A phenylalanine on one of the target's helices stands out in a site rich in charged and polar side chains. The target is the ubiquinone biosynthesis accessory factor UbiT from Burkholderiales, possibly a single domain of it, and the binder is a nanobody. Every structure and every effect on binding described here is computed, not measured.

Target sequence: MNASPYRLPAPVRHVLSRLPGRPGAWLFAAGLNAGLKPHLDDDSRAQLLRKRLRLAVLDAGVTFDVAWNGRSFAAVTSKTAPDVVIGATLYDLGLLATRREDPDTLFFSRRLVMEGDTELGLLIKNTLDAIDR

Starting nanobody: EVQLVESGGGQVETGGSLRLSCQASGSVSKLNKMAWFRQRPGKEREFVATIKLKSGKATYGSSVKGRFTISRDNAKSTVYLQMNSLKPEDTAVYYCYAETLRSASWGQGTQVTVSS

Computed backbone of the complex, before any changes:
Amino acid sequence: MNASPYRLPAPVRHVLSRLPGRPGAWLFAAGLNAGLKPHLDDDSRAQLLRKRLRLAVLDAGVTFDVAWNGRSFAAVTSKTAPDVVIGATLYDLGLLATRREDPDTLFFSRRLVMEGDTELGLLIKNTLDAIDR
Amino acid sequence: EVQLVESGGGQVETGGSLRLSCQASGSVSKLNKMAWFRQRPGKEREFVATIKLKSGKATYGSSVKGRFTISRDNAKSTVYLQMNSLKPEDTAVYYCYAETLRSASWGQGTQVTVSS
């Protein structure tokens, strides 16, 4: 079973998952470019190259896809599985965005979940953690 | 490649204290942070404490905050978990965990038993 342990009730998740996610994906990409991109070293950028990352807002049942194109994160749309899914509730994403909570605390407490390419997920989590310094 | 060896487990009475150690060996220069997890009988492995090796900043699980203290000795590539005010519910196998930027390693675990 590939499901995250933190999901909205199925009827709400089903409705929200049908909404187009492109404006949210653009915002997610912009946030990564402003916040994460300046802290990526050359090895990290090489590891990200042409990888697709999905942000899953667990309590809203929506997803936003971005990809690293060699220079920046760009919003993308695709029906295929991403290389990594990073999931959190809207509340916990807010805590991360306002720097009120450490990414490690959320990850180790299973509030920030990762599926797929574990090395890529750890890279993202640990780069975010360095920003909070 | 990093190997982790825990020590210091044992049996202690309620209200007592115990100090766990975890020594890392191998390619330790890339280590970024280390942590302790535990697995209580019949439960999933849960987070206990973590420490960023460069800054020394520590973060704790809610059930142990105020009672447990994680610390590091970078010269020895070792982290410690000082466990005070122990309760029977702290009985578990305690696992050391280490991360580089892109990988993670686990120790073999050490048993801690808190008797009433």
């Amino acid at each position: 079973m590939n499901a995250s342990p933190y999901r909205l009730p199925a009827p709400v998740r089903h409705v929200l998952s049908r909404l187009p996610g492109r404006p949210g994906a653009w915002l997610f990409a912009a946030g990564l470019n402003a916040g994460l991109k300046p802290h990526l070293d050359d090895d990290s950028r090489a590891q990200l190259l042409r990888k697709r990352l999905r942000l899953a807002v667990l309590d809203a049942g929506v997803t936003f896809d971005v990809a690293w194109n060699g220079r920046s994160f760009a919003a993308v749309t695709s029906k295929t599985a991403p290389d990594v899914v990073i999931g959190a509730t809207l509340y916990d994403l807010g805590l991360l965005a306002t720097r009120r909570e450490d990414p490690d605390t959320l990850f180790f407490s299973r509030r920030l979940v990762m599926e797929g390419d574990t090395e890529l997920g750890l890279l993202i989590k640990n780069t975010l953690d360095a920003i909070d310094r | 490649e990093v190997q982790l060896v825990e020590s210091g487990g044992g049996q202690v009475e309620t209200g007592g204290s115990l100090r766990l150690s975890c020594q890392a060996s191998g390619s330790v220069s890339k280590l970024n942070k280390m942590a302790w997890f535990r697995q209580r009988p019949g439960k999933e492995r849960e987070f206990v404490a973590t420490i960023k090796l460069k800054s020394g900043k520590a973060t704790y699980g809610s059930s142990v905050k105020g009672r447990f203290t994680i610390s590091r000795d970078n010269a020895k590539s070792t982290v410690y978990l000082q466990m005070n005010s122990l309760k029977p519910e702290d009985t578990a196998v305690y696992y050391c965990y280490a991360e580089t930027l892109r990988s993670a390693s686990w120790g073999q675990g050490t048993q801690v038993t808190v008797s009433s």

Numbering is sequential along each chain, with no antibody scheme. That phenylalanine is target F108, and binder F37, F47, T50 and Y97 surround it. Binder K33, K52 and K57 face an acidic patch formed by target D102, D104 and D129, while CDR3 lies along the target helix carrying L123, K125 and N126.

## Two tyrosines in CDR3

What do E to Y at position 99 and L to Y at position 101 do to the strength of the complex? They are predicted to weaken it greatly. Binder E99 pairs with target K125 and hydrogen-bonds to N126, while L101 rests against target L123 and N126. The variant has no reliable pose, so the lost charge and added bulk are only possible causes. The starting design remains the running best.

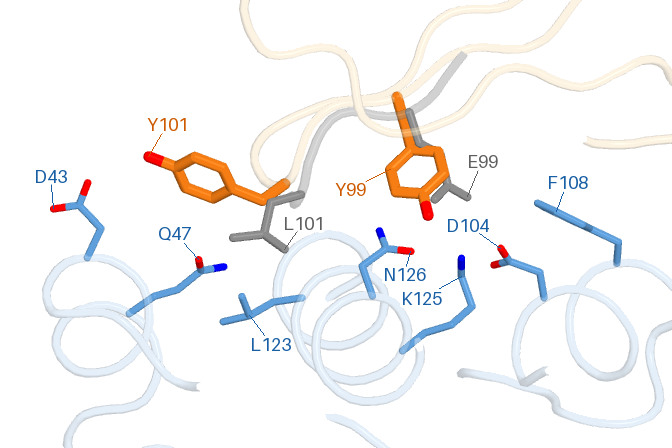
E to Y at 99 and L to Y at 101, laid onto the earlier pose near target L123, K125 and N126, with old side chains gray, new ones orange and target residues blue. The close-ups each come from a single predicted structure, whose polar contacts are dashed; the text follows the consensus of the predictions, so the two can differ.

## Positions 59 and 97

If T to L at position 59 and Y to K at position 97 went in, would the complex be more or less stable? Much less stable, by prediction. Binder T59 only grazes target D102 and T105, but Y97 packs against target F108. Trading that ring for a charge may be costly, though the variant cannot be placed confidently and neither substitution is tested alone.

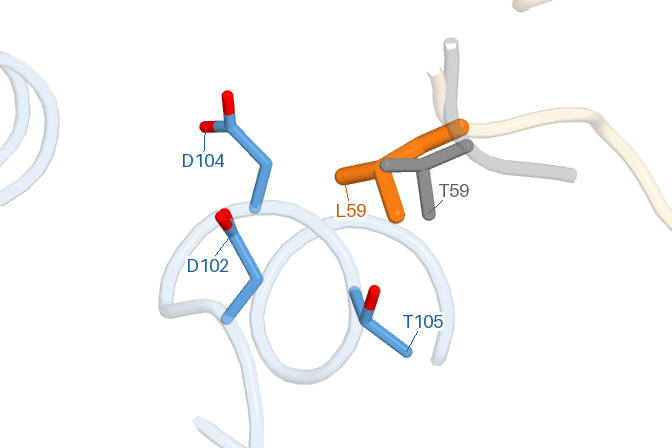
T to L at 59, with target D102, D104 and T105.

## Methionine and proline

Are L to M at position 101 and R to P at position 102 worth making? Probably not; binding is predicted to fall sharply, and no dependable pose emerges. Binder R102 hydrogen-bonds to target Q47 and lies against L123. Proline cannot make that bond, and it could distort the backbone beside position 101, which bonds to target N126.

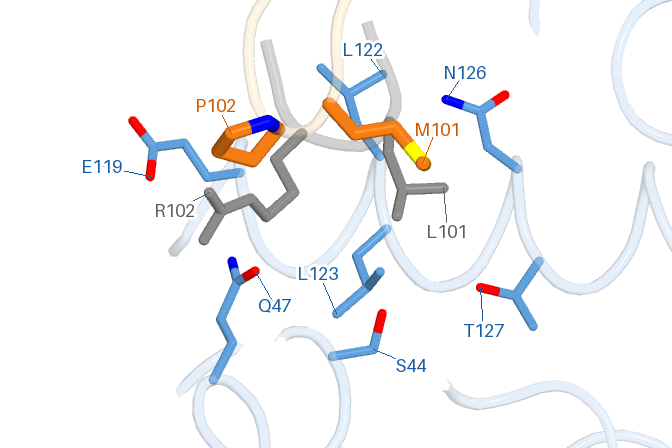
L to M at 101 and R to P at 102, laid onto the earlier pose near target Q47, L123 and N126.

## Positions 52 and 102

How do K to E at position 52 and R to Y at position 102 affect the complex? They weaken it in the prediction. Binder K52 forms salt bridges with target D102 and D129, which a glutamate should repel. Tyrosine also replaces the arginine that bonds to target Q47. The pose is uncertain, and either change could be responsible.

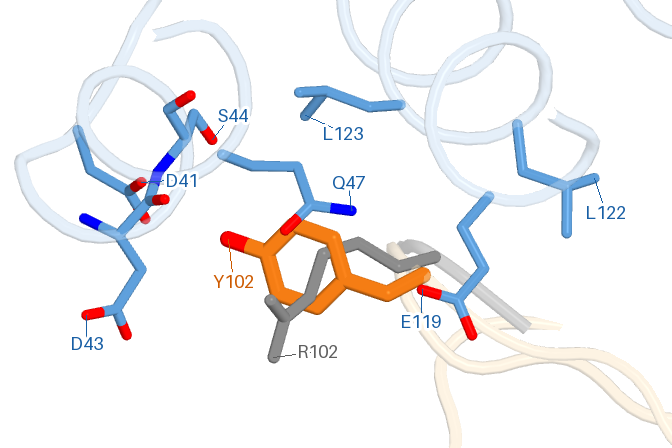
R to Y at 102, with target D43, Q47 and L123.

## Phenylalanine at 102

With R to F at position 102 alone, is the complex more or less stable? It is computed to be less stable, with no settled pose. A phenyl ring could cover target L123 but cannot hydrogen-bond to Q47, which suggests that this position needs more than hydrophobic contact.

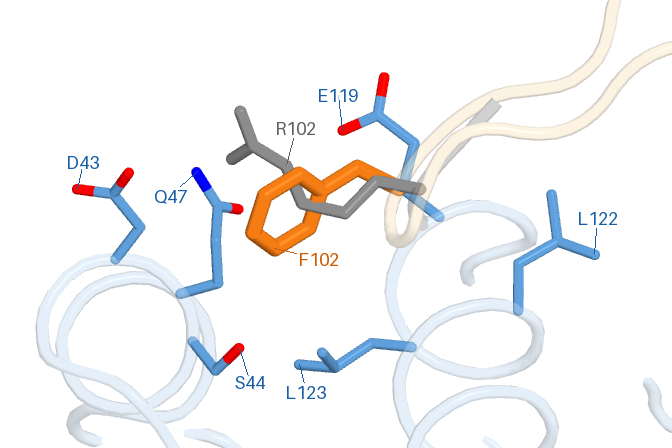
R to F at 102, with target Q47, L122 and L123.

## Histidine and isoleucine

Is it worth trying Y to H at position 97 with L to I at position 101? Probably not, as weaker binding is expected. Histidine offers target F108 a smaller, more polar ring, and isoleucine branches close to a backbone that bonds to target N126. Without a trustworthy pose, both explanations remain guesses.

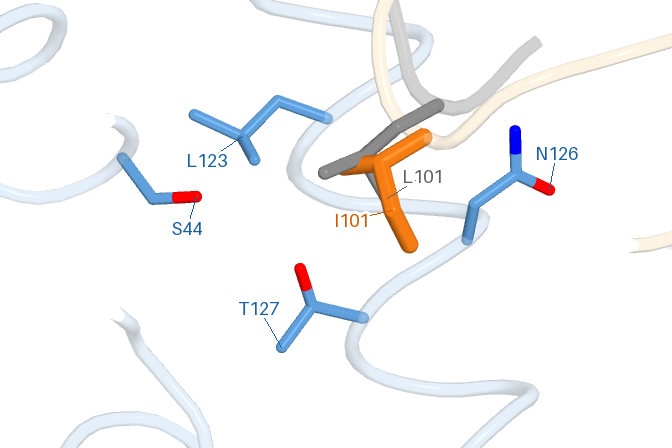
L to I at 101, with target L123, N126 and T127.

## Methionine at 101

What does L to M at position 101 do by itself? It strengthens the predicted complex. Leucine packs against target L123 and N126, with a backbone hydrogen bond to N126. Methionine still packs against N126, and its backbone now bonds to that of L123. An unbranched, flexible side chain may let the loop settle against the helix. The result also points to proline as the trouble in the earlier pairing. This variant becomes the running best.

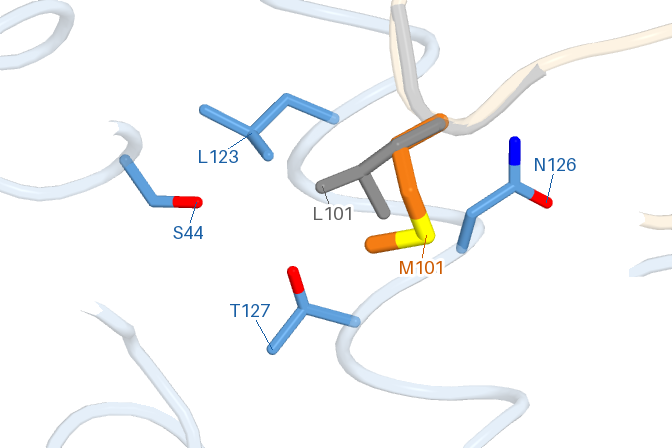
L to M at 101, with target L123, N126 and T127.

## Leucine and threonine

If E to L at position 99 and R to T at position 102 went in, how stable would the complex be? Far less stable, the prediction says, and its arrangement is unresolved. Leucine cannot reproduce the polar bonds of binder E99 to target K125 and N126. Threonine is probably too short to span target D43, Q47 and L123 as arginine does.

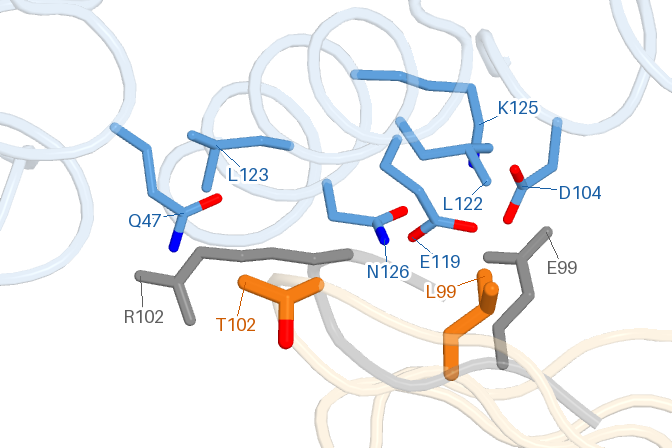
E to L at 99 and R to T at 102, with target Q47, L123, K125 and N126.

## Leucine at 99

Is E to L at position 99 worthwhile on its own? Probably not; a large drop in binding is predicted, again without a credible pose. This substitution is therefore enough to do the damage. Although binder E99 sits near the like-charged target D104, its salt bridge to K125 and hydrogen bond to N126 apparently outweigh that repulsion.

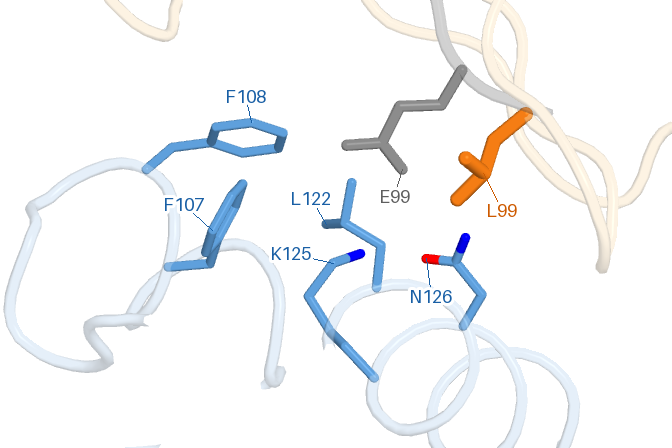
E to L at 99, with target F108, K125 and N126.

## Positions 50 and 103

What do T to A at position 50 and S to R at position 103 do to binding? They are predicted to strengthen it. Alanine keeps threonine's contact with target F108. Serine only brushes target L122, whereas arginine reaches target E119, packing against it and forming a salt bridge. The model also regains the salt bridge from binder K57 to target D102. The new charge pair at 103 is a plausible cause, though it is not isolated. Both substitutions join the running best.

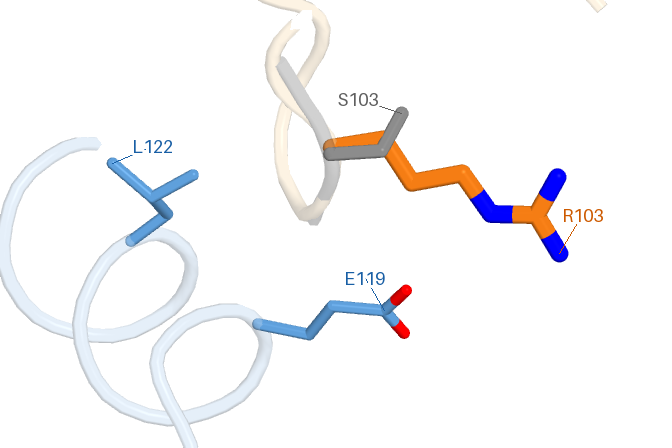
S to R at 103, with target E119 and L122.

## Lysine and tyrosine

Would M to K at position 101 and R to Y at position 102 make the complex more or less stable? Less stable, as modelled. Lysine keeps the backbone bonds and adds a salt bridge to target D41 and a hydrogen bond to S44, but gives up packing on N126 and T127. Tyrosine touches target Q47 and L123, yet lacks arginine's hydrogen bond to Q47 and its salt bridge, by now present, to D43. The gains seem not to cover the losses.

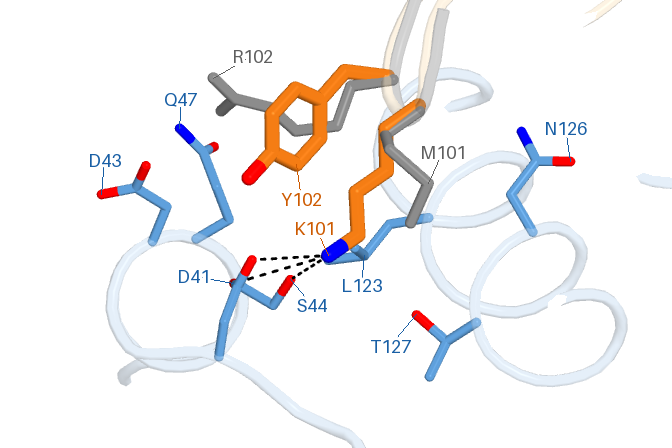
M to K at 101 and R to Y at 102, with target D41, D43, S44, Q47 and L123.

## Glutamine and serine

Is there a case for E to Q at position 99 with R to S at position 103? Probably not; predicted binding falls steeply and no firm pose is found. The pair removes the salt bridges to target K125 and E119. Earlier designs tolerate serine at 103, so suspicion falls on glutamine, which has glutamate's shape without its charge.

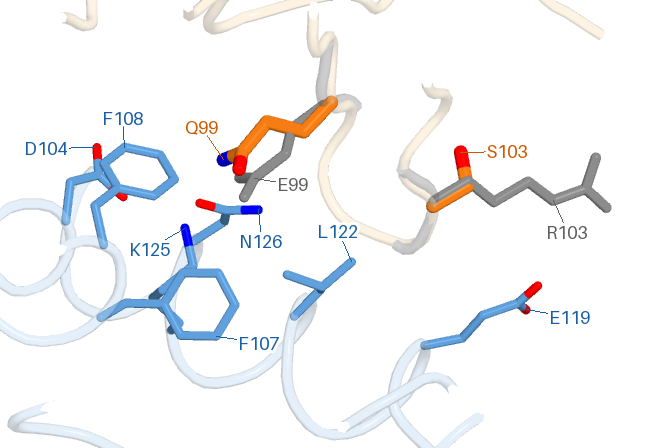
E to Q at 99 and R to S at 103, laid onto the earlier pose near target E119, K125 and N126.

## Positions 52 and 54

What effect do K to R at position 52 and K to Q at position 54 have? They weaken the modelled complex. Arginine keeps both salt bridges to target D102 and D129. Binder K54 has no lasting target contact, and glutamine merely skims target R133. The contacts do not explain the decline.

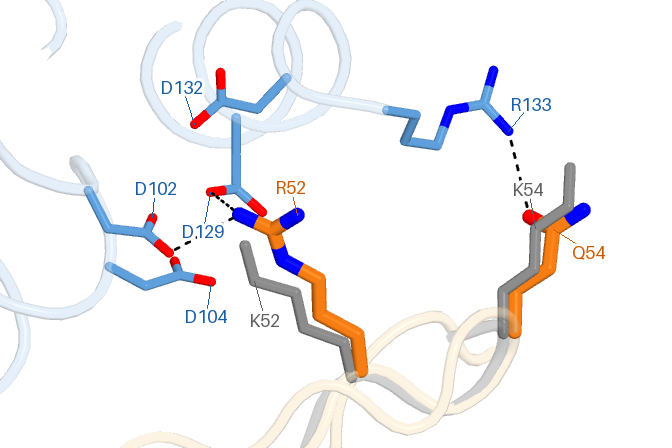
K to R at 52 and K to Q at 54, with target D102, D129 and R133.

## Positions 57 and 58

With K to R at position 57 and A to T at position 58, is the complex more or less stable? More stable, by prediction. Position 57 actually loses its salt bridge to target D102, and neither residue at 58 makes steady contact. Binder K52, however, gains a salt bridge to target D104, so CDR2 may sit better against the acidic patch. Neither substitution can take the credit alone, and both enter the running best.

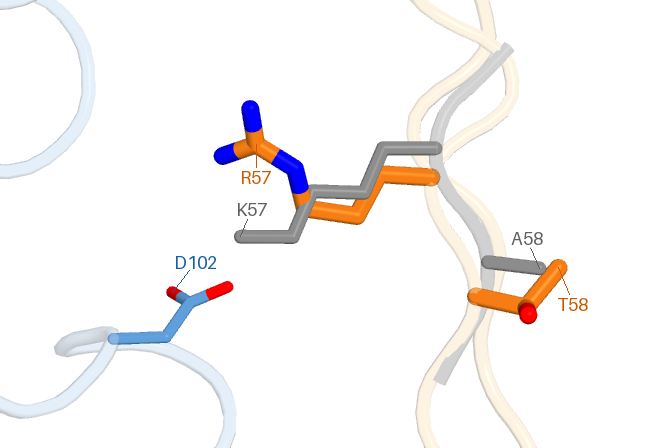
K to R at 57 and A to T at 58, with target D102.

## Lysine at 102

Is R to K at position 102 worth it? Probably not; binding is expected to fall. Lysine keeps the charge and the contact with target L123, but loses the bonds to D43 and Q47. Binder M101 also stops packing against L123. Positive charge alone seems insufficient, perhaps because arginine's broad tip can bond to two partners at once.

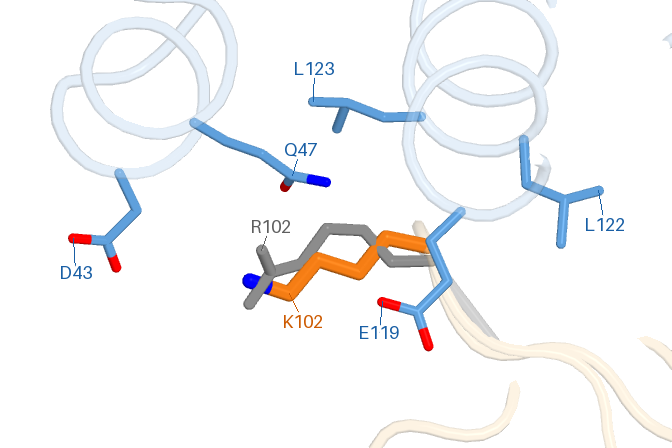
R to K at 102, with target D43, Q47 and L123.

## Shorter side chains in CDR3

What do M to T at position 101 and R to L at position 102 do to the complex? They are computed to weaken it greatly. Threonine retains only the backbone bond to target N126, and leucine only the packing against L123. Binder K52 also loses its bridge to target D104, and binder R103 its packing on E119, suggesting a loosening that spreads across the interface.

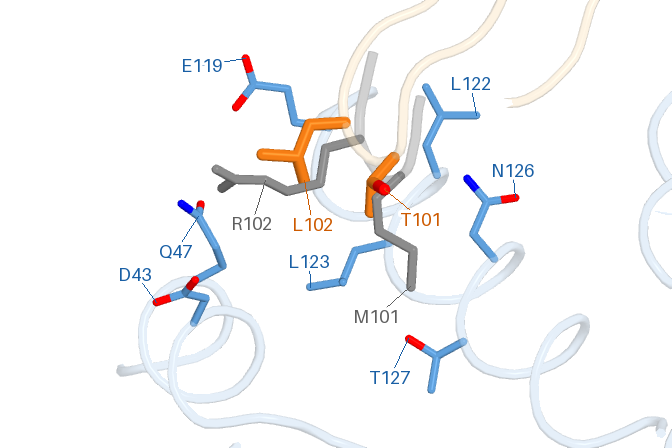
M to T at 101 and R to L at 102, with target Q47, L123, N126 and T127.

## Two asparagines

If T to N at position 100 and R to N at position 102 went in, would stability rise or fall? It is predicted to stay about the same. Position 100 still bonds to target N126 through its backbone. Asparagine at 102 loses target D43 but keeps the hydrogen bond to Q47 and packs against E119 and L123. Binder R57 also comes near the like-charged target R133. Keeping the Q47 bond may be why this pair is tolerated. The running best is unchanged.

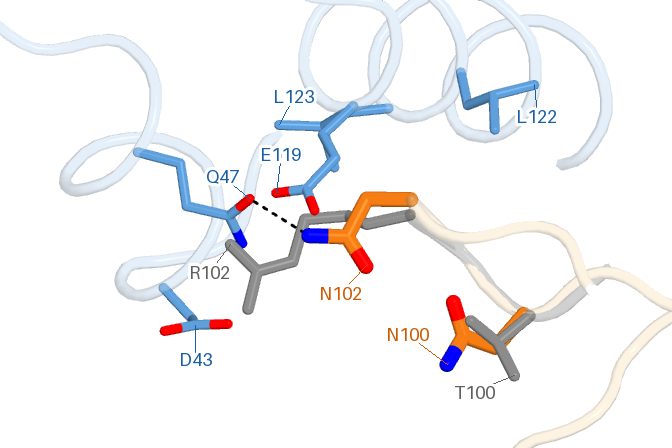
T to N at 100 and R to N at 102, with target Q47, E119 and L123.

## What the target wants

The best design overall carries T to A at position 50, K to R at 57, A to T at 58, L to M at 101 and S to R at 103. It is predicted to bind far better than the start, with moderate confidence in the modelled interface.

Final nanobody: EVQLVESGGGQVETGGSLRLSCQASGSVSKLNKMAWFRQRPGKEREFVAAIKLKSGRTTYGSSVKGRFTISRDNAKSTVYLQMNSLKPEDTAVYYCYAETMRRASWGQGTQVTVSS

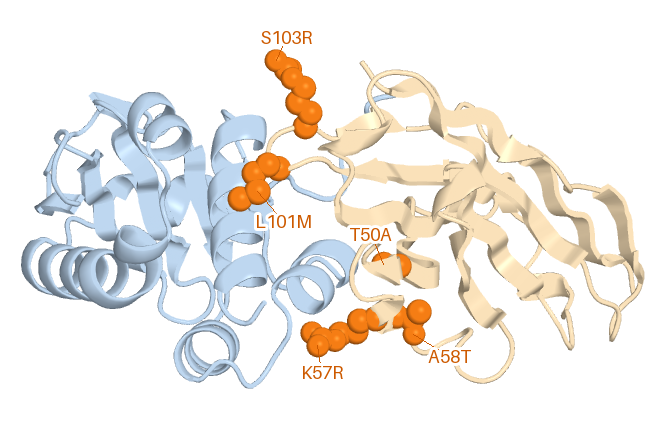
The final complex, with the target pale blue, the binder pale orange and side chains that differ from the start as orange spheres.

The predictions favor an aromatic pocket for target F108, made of binder F37, F47 and Y97, with alanine sufficient at 50. They favor lysines at binder 33 and 52 against the target's acidic patch, although 33 is never varied. In CDR3 they favor glutamate at 99 for target K125 and N126, backbone bonds from 100 and 101 to the helix, and flexible methionine at 101. Position 102 does best with a side chain that hydrogen-bonds to target Q47 while covering L123, either arginine or possibly asparagine. Arginine at 103 suits target E119.

The predictions argue against removing the charge at binder 99 and against lysine or a hydrophobic residue at 102. Replacing binder K52 or Y97 also looks unfavorable, though those substitutions are tested only in pairs.